The target is an N-acetyltransferase domain-containing protein from Bradyrhizobium, and the sequence used here may be one domain of it. The site is a mostly helical surface bordered by strands and loops, mixing small and nonpolar side chains with charged ones.

Target sequence: MKIEIASSSDIPAMMRVERGEGYARLVGRWDAEQHASAIENTSCRYYLARDGADIAGFAILQNVGSENQCVRLRRIAVQDAGRGIGSRLLQSVLKVCFDELGAHRVELFVFEDNERAYRAYLKNGFVEEGIVRDIHRDADGTFRSMRLMSLLRTEWKRPA

The starting design, a 69-residue minibinder: SNRSWLNGQGRRAPEEMTPEENREKLTDLLEALEAMREEGSDPEDVEAQEAVVAHSRGNLRAALERAAQ

Predicted complex (target, then binder):
Amino acid sequence: MKIEIASSSDIPAMMRVERGEGYARLVGRWDAEQHASAIENTSCRYYLARDGADIAGFAILQNVGSENQCVRLRRIAVQDAGRGIGSRLLQSVLKVCFDELGAHRVELFVFEDNERAYRAYLKNGFVEEGIVRDIHRDADGTFRSMRLMSLLRTEWKRPA
Amino acid sequence: SNRSWLNGQGRRAPEEMTPEENREKLTDLLEALEAMREEGSDPEDVEAQEAVVAHSRGNLRAALERAAQ
Repeated sequence: MKIEIASSSDIPAMMRVERGEGYARLVGRWDAEQHASAIENTSCRYYLARDGADIAGFAILQNVGSENQCVRLRRIAVQDAGRGIGSRLLQSVLKVCFDELGAHRVELFVFEDNERAYRAYLKNGFVEEGIVRDIHRDADGTFRSMRLMSLLRTEWKRPA
Repeated sequence: SNRSWLNGQGRRAPEEMTPEENREKLTDLLEALEAMREEGSDPEDVEAQEAVVAHSRGNLRAALERAAQ
């Protein structure tokens, strides 16, 4: 899957995707200011996949260029969750992490109740390291736990 | 060089950009906002773009302040 570097003018479209009905409380949501600040951060990378004029999905990487060569996949979201688009986007992003950004480790946090994403990450070779208790505070004040998952460059099976 | 950590994307921190560079970025964002309004884009998309523009104005203001010192 072909991906490109996103720009600040893509922020409204990315906000629509991460707010998709299937993602309610299962994927983090940032307001426009949060995205505008993050996209300008030199250790952060925004990648976007298009389907014609429309956005098919996007991903946010953090800690790019860190001394420990550990890149965080902060967010990955697709317009249409069916049809394997998410896995193809994930593999394109992993290729960038391991082949271009010099990552040794890619890590992510997934909400404990986000079973679909959890299974997708397992299918793509991610390993669960544990539950990070009450790491996320929702707007209504409730706390939720997330699974810490990771993939090492030596474990990554480059797609054909 | 095209080291994987830099990847050739050419991104710079906002505090490294001149007033002129910030004006160019702001102009592009304003043109996109105007196009969205003319096309009748959803109000939420327009509001998001307005916030992106406001952020860019802040960057320009900070760049002008740095240049004046």

Every structure and outcome described here is computed by a model, not measured in an experiment. Each design makes two mutations in the working design, the best binder so far, and is compared with it.

The first design changes Arg3 to Val and Leu29 to Phe. Arg3, in the binder's first helix, only grazes target Glu100, while Leu29, in its second, rests against target Ser8 and Ser9. The variant's predicted engagement with the target fades sharply. Val3 makes no lasting contact, Phe29 keeps only Ser8, and binder Lys25 loses a salt bridge to target Glu40, although binder Asp45 gains contact with target Pro12. The ring may fit poorly against the serines, but the two mutations cannot be judged separately. Neither is kept.

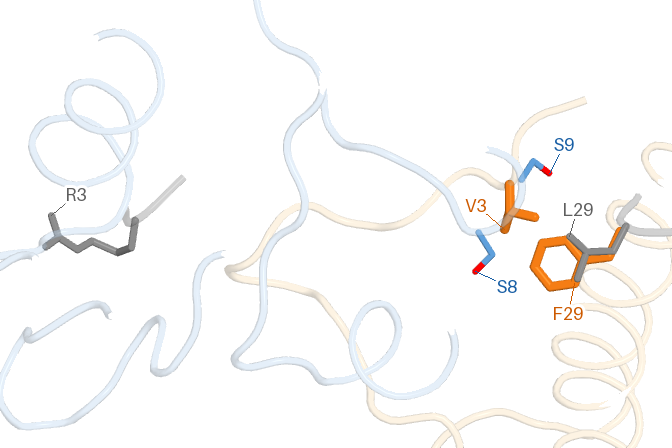
Leu29 to Phe and Arg3 to Val, with old side chains in gray, new ones in orange, and target Ser8 and Ser9 in blue. Throughout, dashed lines are the polar contacts of just the one model drawn; the text goes by what most predictions agree on, which may be fewer bonds.

Next come Arg11 to Tyr and Leu29 to Met. Arg11, in the loop after the binder's first helix, hydrogen-bonds to the backbone of target Ile39, and Leu29 lies on the two target serines. The change is predicted to hurt binding badly. Tyr11 trades the hydrogen bond for packing against target Ile5, Thr42 and Arg45, while Met29 still touches both serines. These contacts do not readily explain so large a loss.

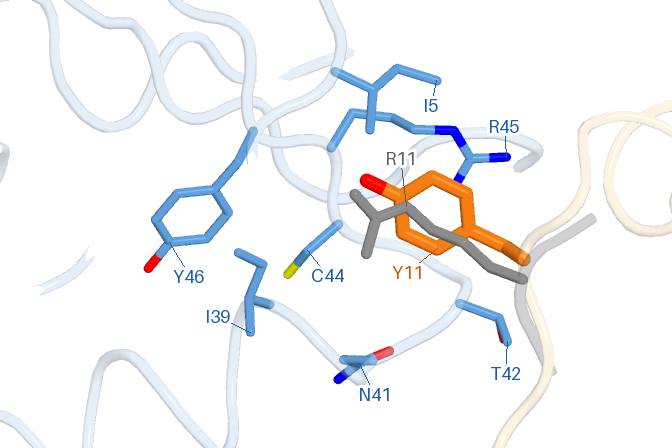
Arg11 to Tyr, with target residues including Ile5, Ile39, Thr42 and Arg45.

Another design pairs Arg11 to Tyr with Lys25 to Arg, altering the residues that bond to target Ile39 and Glu40, respectively. What this does to modelled binding is weaken it greatly. The binder can no longer be placed reliably, so there are no new contacts to interpret. Arginine keeps lysine's charge but differs in reach and shape, which may matter here.

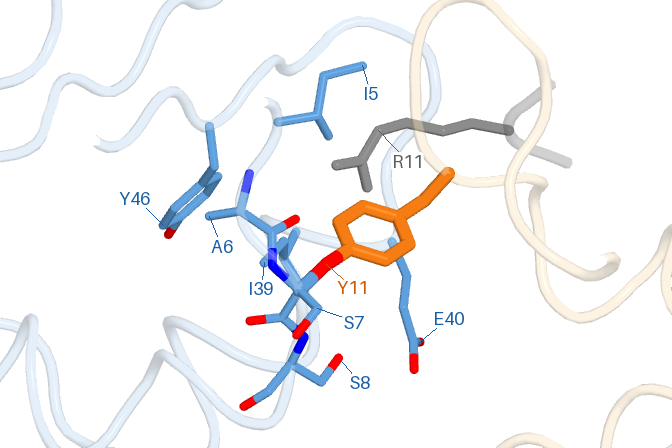
Arg11 to Tyr, with target residues including Ile5, Ser8, Ile39 and Glu40.

Ser4 to Leu and Pro14 to Val follow. Binder Ser4 touches target Glu100 and hydrogen-bonds to its backbone, and Pro14, in the binder's loop, leans on target Glu40. Taken together, the mutations appear neutral for predicted binding. Leu4 loses contact, Val14 stays against Glu40, and binder His55 adds packing there. The Ser4 hydrogen bond seems dispensable, and the starting design remains the working design.

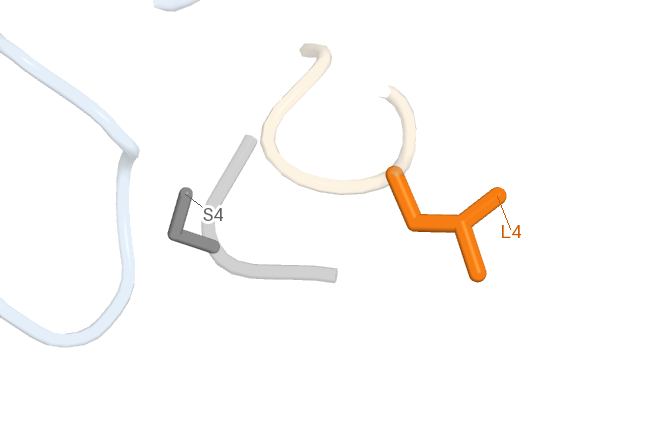
Ser4 to Leu, with the old binder laid onto the new pose and no target residue near enough to draw.

The next design changes Leu29 to Val and Gln49 to Asp. Leu29 covers target Ser8 and Ser9, while Gln49, in the binder's third helix, brushes target Ser9 and Pro12. The computed binding outlook is strongly negative. No dependable arrangement of the complex emerges. Both replacements are shorter and less favorable in a helix, which may undermine this face of the binder.

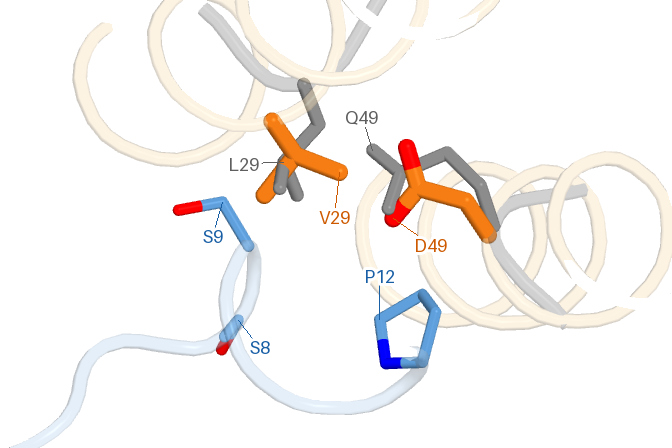
Leu29 to Val and Gln49 to Asp, with target Ser8, Ser9 and Pro12.

Asp45 to Asn and Ala48 to Lys both fall in the third helix. Asp45 forms a salt bridge with target Arg16, and Ala48 sits against target Pro12 and Met15. The pair is a large predicted loss for binding. The model finds no convincing placement. Plausibly, asparagine gives up a useful charge while lysine crowds a nonpolar spot, though either could be enough.

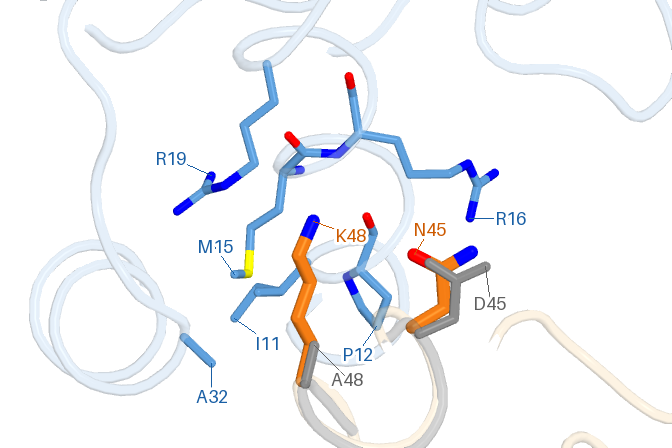
Ala48 to Lys and Asp45 to Asn, laid onto the earlier design's pose, with target residues including Pro12, Met15 and Arg16.

Arg3 to Glu and Leu29 to Tyr revisit the light touch on target Glu100 and the packing against target Ser8 and Ser9. This variant's modelled engagement fades. Glu3 holds no contact, and Tyr29 touches and hydrogen-bonds to Ser8 but leaves Ser9. The binder shifts, gaining backbone hydrogen bonds to target Tyr47 and Arg45 while its Lys25 loses the bridge to target Glu40. Again, a ring at position 29 may be hard to accommodate.

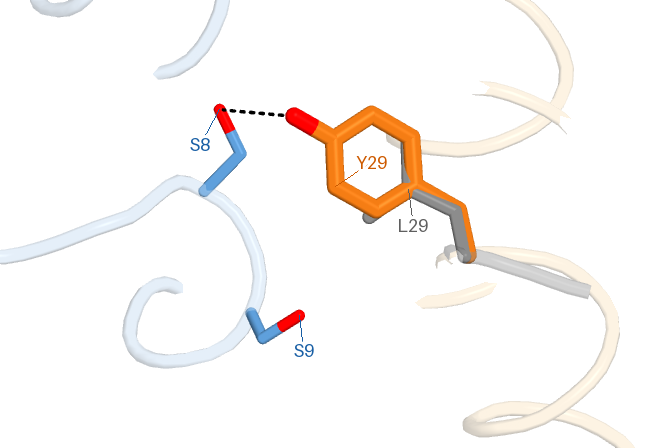
Leu29 to Tyr, with target Ser8 and Ser9.

Now consider Gln9 to Glu and Ala32 to Val. Gln9, in the binder's loop, hydrogen-bonds to target Arg45, while Ala32, in its second helix, has no stable contact. The change is predicted to help binding. Val32 reaches target Ser9, and binder Leu6 gains packing against target Ile3 and Tyr47, plus a backbone hydrogen bond to the latter. Glu9 makes no lasting contact, despite a charge that could pair with Arg45. The benefit probably comes from the added contacts, though neither mutation can claim it alone. This becomes the working design.

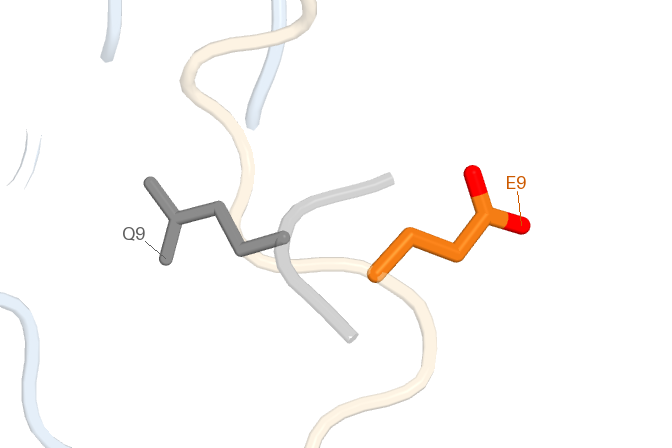
Gln9 to Glu, with the old binder laid onto the new pose and no target residue within drawing range.

On that background come Leu6 to Ile and Asn59 to Arg. Leu6 touches target Ile3, Tyr47 and Val96, and Asn59, in the third helix, hydrogen-bonds to target Glu40. The predicted effect is to leave binding about as it is. Ile6 keeps the backbone bond to Tyr47 and exchanges Val96 for target Glu4 and Glu100, while Arg59 forms a salt bridge with Glu40. A salt bridge need not outperform a hydrogen bond, perhaps because ordering a long side chain has a cost. Neither mutation is kept.

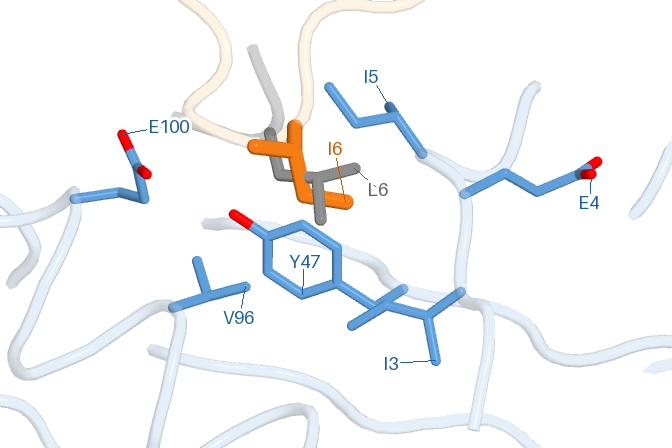
Leu6 to Ile, with target Ile3, Glu4, Ile5, Tyr47, Val96 and Glu100.

Arg12 to Lys and Gln49 to Met alter two glancing contacts, the first with target Thr42 and the second with target Ser9 and Pro12. As a pair, they appear to favor binding in the model. Lys12 only skims target Glu40 and Thr42, but Met49 settles against Ser9 and Pro12, and binder Asp45 also gains contact with Pro12. A flexible nonpolar side chain suits the proline ring, making methionine the likelier contributor, though it is not tested alone. Both mutations enter the working design.

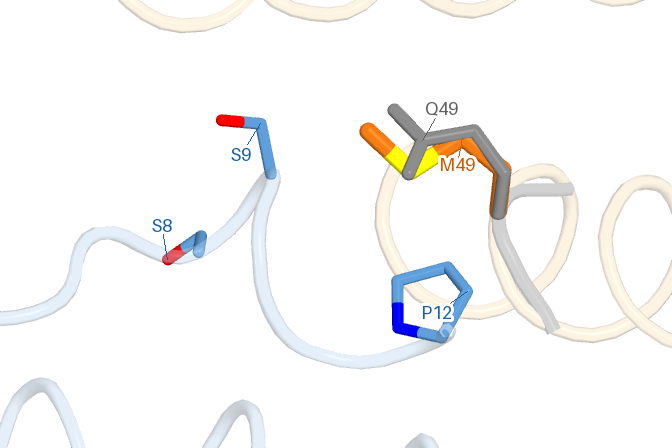
Gln49 to Met, with target Ser8, Ser9 and Pro12.

The following design makes Trp5 to Tyr and Asn59 to Glu. In the working design, Trp5 just grazes target Ile5, and Asn59 hydrogen-bonds to target Glu40. The predicted outlook for binding is much poorer. Tyr5 remains marginal, Glu59 puts a negative charge beside Glu40, and binder Pro14 loses its packing there. Repulsion is the likely cause, consistent with both asparagine and arginine being acceptable at position 59.

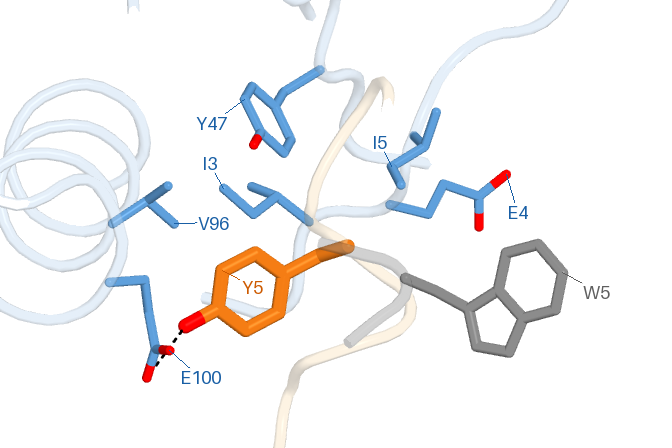
Trp5 to Tyr, with the old binder laid onto the new pose and target residues including Ile5 and Glu100.

Next are Arg11 to Gln and Asp45 to Arg. Arg11 now hydrogen-bonds to the backbone of target Ile39, Asn41 and Cys44, touches target Thr42, and lies near the like charge of target Arg45. Binder Asp45 meets target Pro12 and Arg16. The result is a heavy loss for computed binding. No trustworthy pose remains to inspect, but reversing the charge that faces Arg16 probably turns attraction into repulsion.

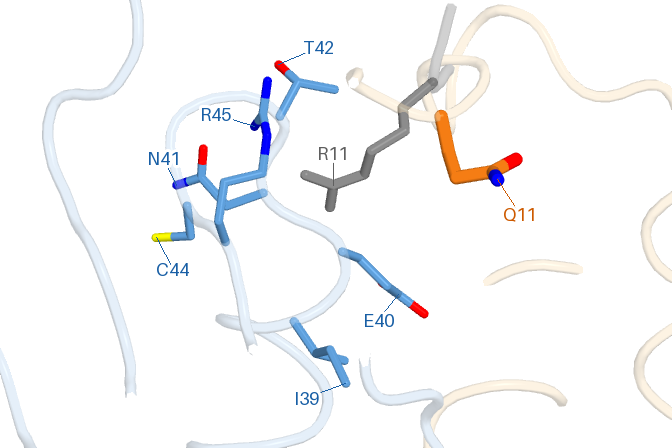
Arg11 to Gln, laid onto the earlier design's pose, with target residues including Ile39, Asn41, Cys44 and Arg45.

Gly8 to Lys comes with Arg23 to Gln. Gly8, in the binder's loop, lightly touches target Ile5 and Arg45, and Arg23, in its second helix, has no regular partner on the target. Predicted engagement remains steady. Neither new side chain holds a contact, which probably explains the indifference, and the working design is unchanged.

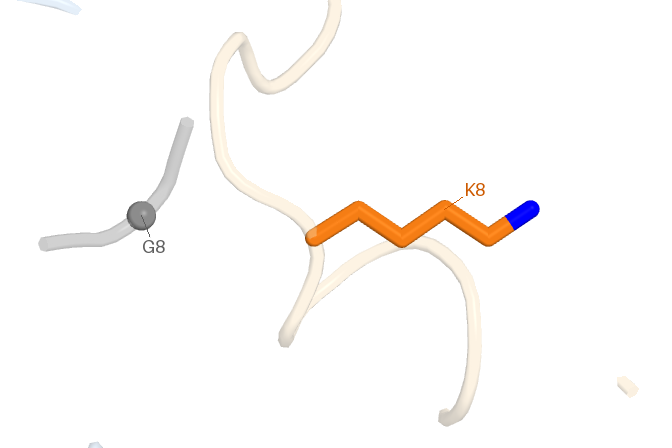
Gly8 to Lys, with the old binder laid onto the new pose and no target residue close enough to show.

Trp5 to Gly and Arg11 to Tyr replace a residue that skims target Ile5 and one that bonds to the target backbone around Asn41. The change is neutral for modelled binding and is not kept. Gly5 still skims Ile5, while Tyr11 hydrogen-bonds to the backbone of target Ile39, Glu40 and Asn41 and packs along that stretch. Tyrosine is therefore tolerable here. This casts suspicion on its earlier partners, Leu29 to Met and Lys25 to Arg, although the background has since changed.

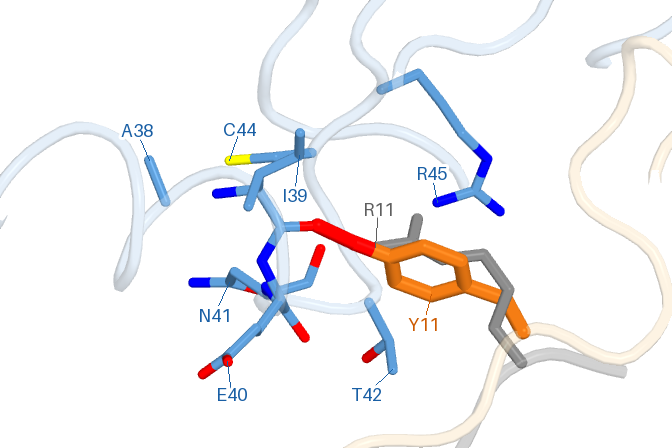
Arg11 to Tyr, with target residues including Ile39, Glu40, Asn41 and Thr42.

Gly8 to Gln and Pro14 to Asn both lie in the loop, where Gly8 brushes target Ile5 and Arg45 and Pro14 rests on target Glu40. Their expected effect is to weaken binding. Gln8 has no stable contact, Asn14 scarcely reaches Glu40, and the binder shifts. Its Arg11 loses the bonds to target Asn41 and Cys44, while its Lys25 gains one to target Ser8. Glycine and proline have unusual backbone preferences, so replacing both may reshape the loop.

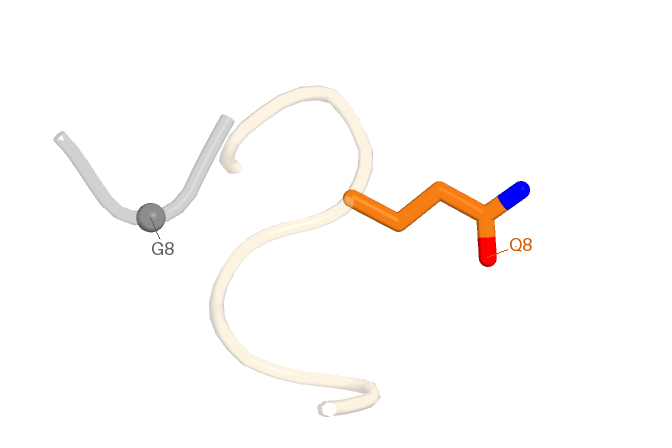
Gly8 to Gln, with the old binder laid onto the new pose and no target residue near enough to appear.

Asp45 to Tyr and Ala48 to Tyr replace the partner of target Arg16 and the alanine against target Pro12 and Met15. Together they appear to strongly disfavor binding in the prediction. The binder's position becomes uncertain. As with the earlier pair at these positions, lost charge and excess bulk are both reasonable explanations.

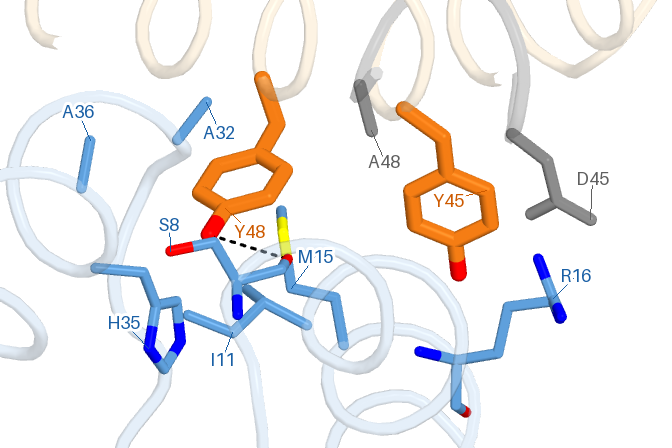
Asp45 to Tyr and Ala48 to Tyr, with target residues including Ile11, Met15 and Arg16.

Farther along the third helix come Ala51 to Gly and Val52 to Leu. Ala51 grazes target Ala32 and Glu33, and Val52 sits against target Ser8 and Ile11. The modelled binding outlook is far worse. Gly51 loses contact, and Leu52 leaves Ser8 to lie against target Ile11, Pro12 and Ala32. Binder Asp45 comes off Pro12, and binder His55 trades packing against target Ser37 for Glu40. Leucine may disturb a close fit, and glycine may loosen the helix.

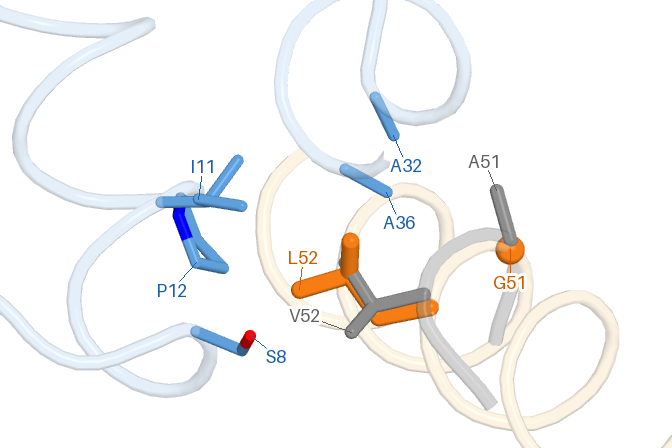
Val52 to Leu and Ala51 to Gly, with target Ser8, Ile11, Pro12, Ala32 and Ala36.

Arg11 to Met and Pro14 to Leu return to the loop's hydrogen bonds with the target backbone and its packing against target Glu40. The pair is predicted to be binding-neutral and is not kept. Met11 loses those bonds but lies against target Glu40 and Thr42, while Leu14 only brushes Glu40. Packing, along with relief from the like charge of target Arg45, may offset the lost bonds.

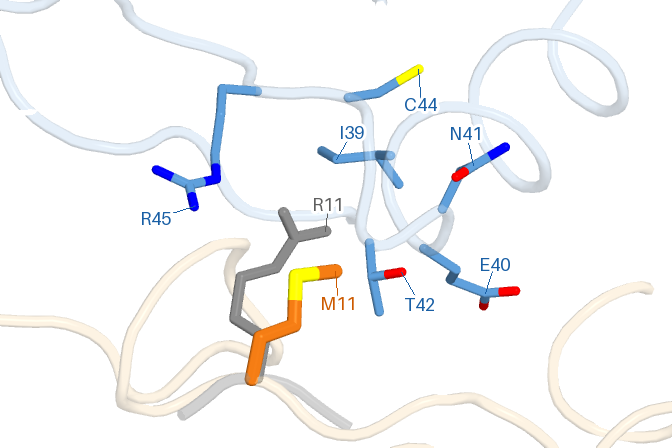
Arg11 to Met, with target residues including Glu40, Thr42 and Arg45.

Another design makes Asp45 to Glu and Ala51 to Val. Asp45 touches target Pro12 and bridges to target Arg16, while Ala51 hardly reaches target Ala32 and Glu33. The variant's predicted engagement intensifies. Glu45 keeps both interactions and adds packing along Arg16, Val51 rests against target Ala32 and Glu33, and binder Met36 gains contact with Pro12. Each mutation preserves its chemistry while adding a little reach, which probably fills gaps, though their shares cannot be separated. Both are kept.

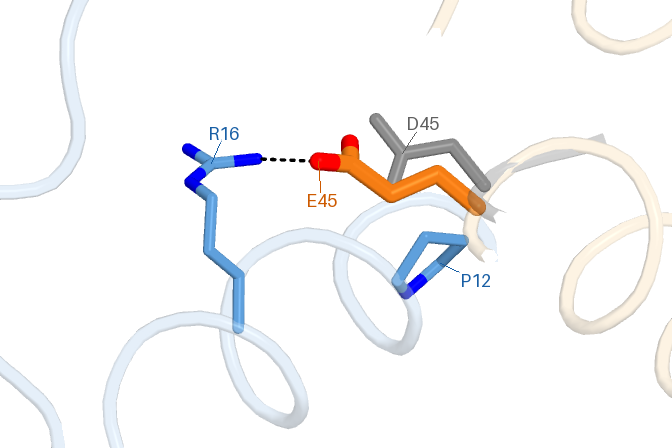
Asp45 to Glu, with target Pro12 and Arg16.

This working design is the best overall, with predicted binding far better than the start and a confidently modelled interface. It carries Gln9 to Glu, Arg12 to Lys, Ala32 to Val, Asp45 to Glu, Gln49 to Met and Ala51 to Val.

Final sequence: SNRSWLNGEGRKAPEEMTPEENREKLTDLLEVLEAMREEGSDPEEVEAMEVVVAHSRGNLRAALERAAQ

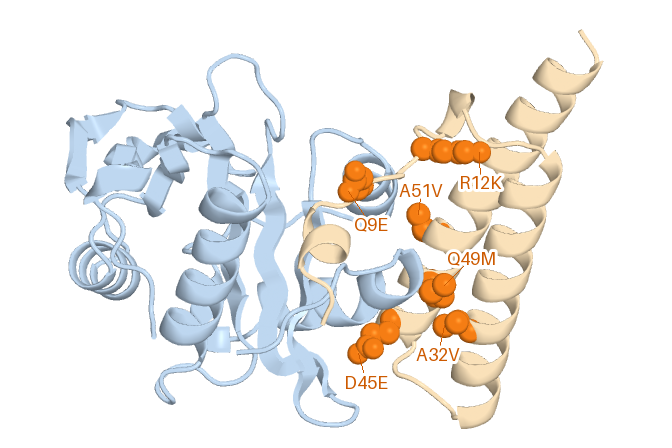
The whole final complex, with the target in pale blue, the binder in pale orange and side chains that differ from the start as orange spheres.

The predictions favor a binder whose third helix fits closely against the target, though paired mutations make each preference an inference. That helix does best with an acid at position 45 facing target Arg16, a small residue at 48 against target Pro12 and Met15, methionine at 49, and valines at 51 and 52. Binder His55, never varied, hydrogen-bonds to target Glu33 and Glu40, and position 59 suits a neutral or positive hydrogen-bond donor toward Glu40. In the second helix, Leu29 and Val32 cover the target's Ser8 and Ser9. The first helix and loop are more forgiving, with position 11 able to accept either hydrogen bonding or packing near target Thr42.

The predictions argue against removing the negative charge at 45, placing one at 59, enlarging 48 or 52, putting glycine at 51, replacing Leu29, or changing the loop's Gly8 and Pro14 together. What they favor is keeping the charge match with target Arg16 while adding modest nonpolar contact where the binder falls just short of the target.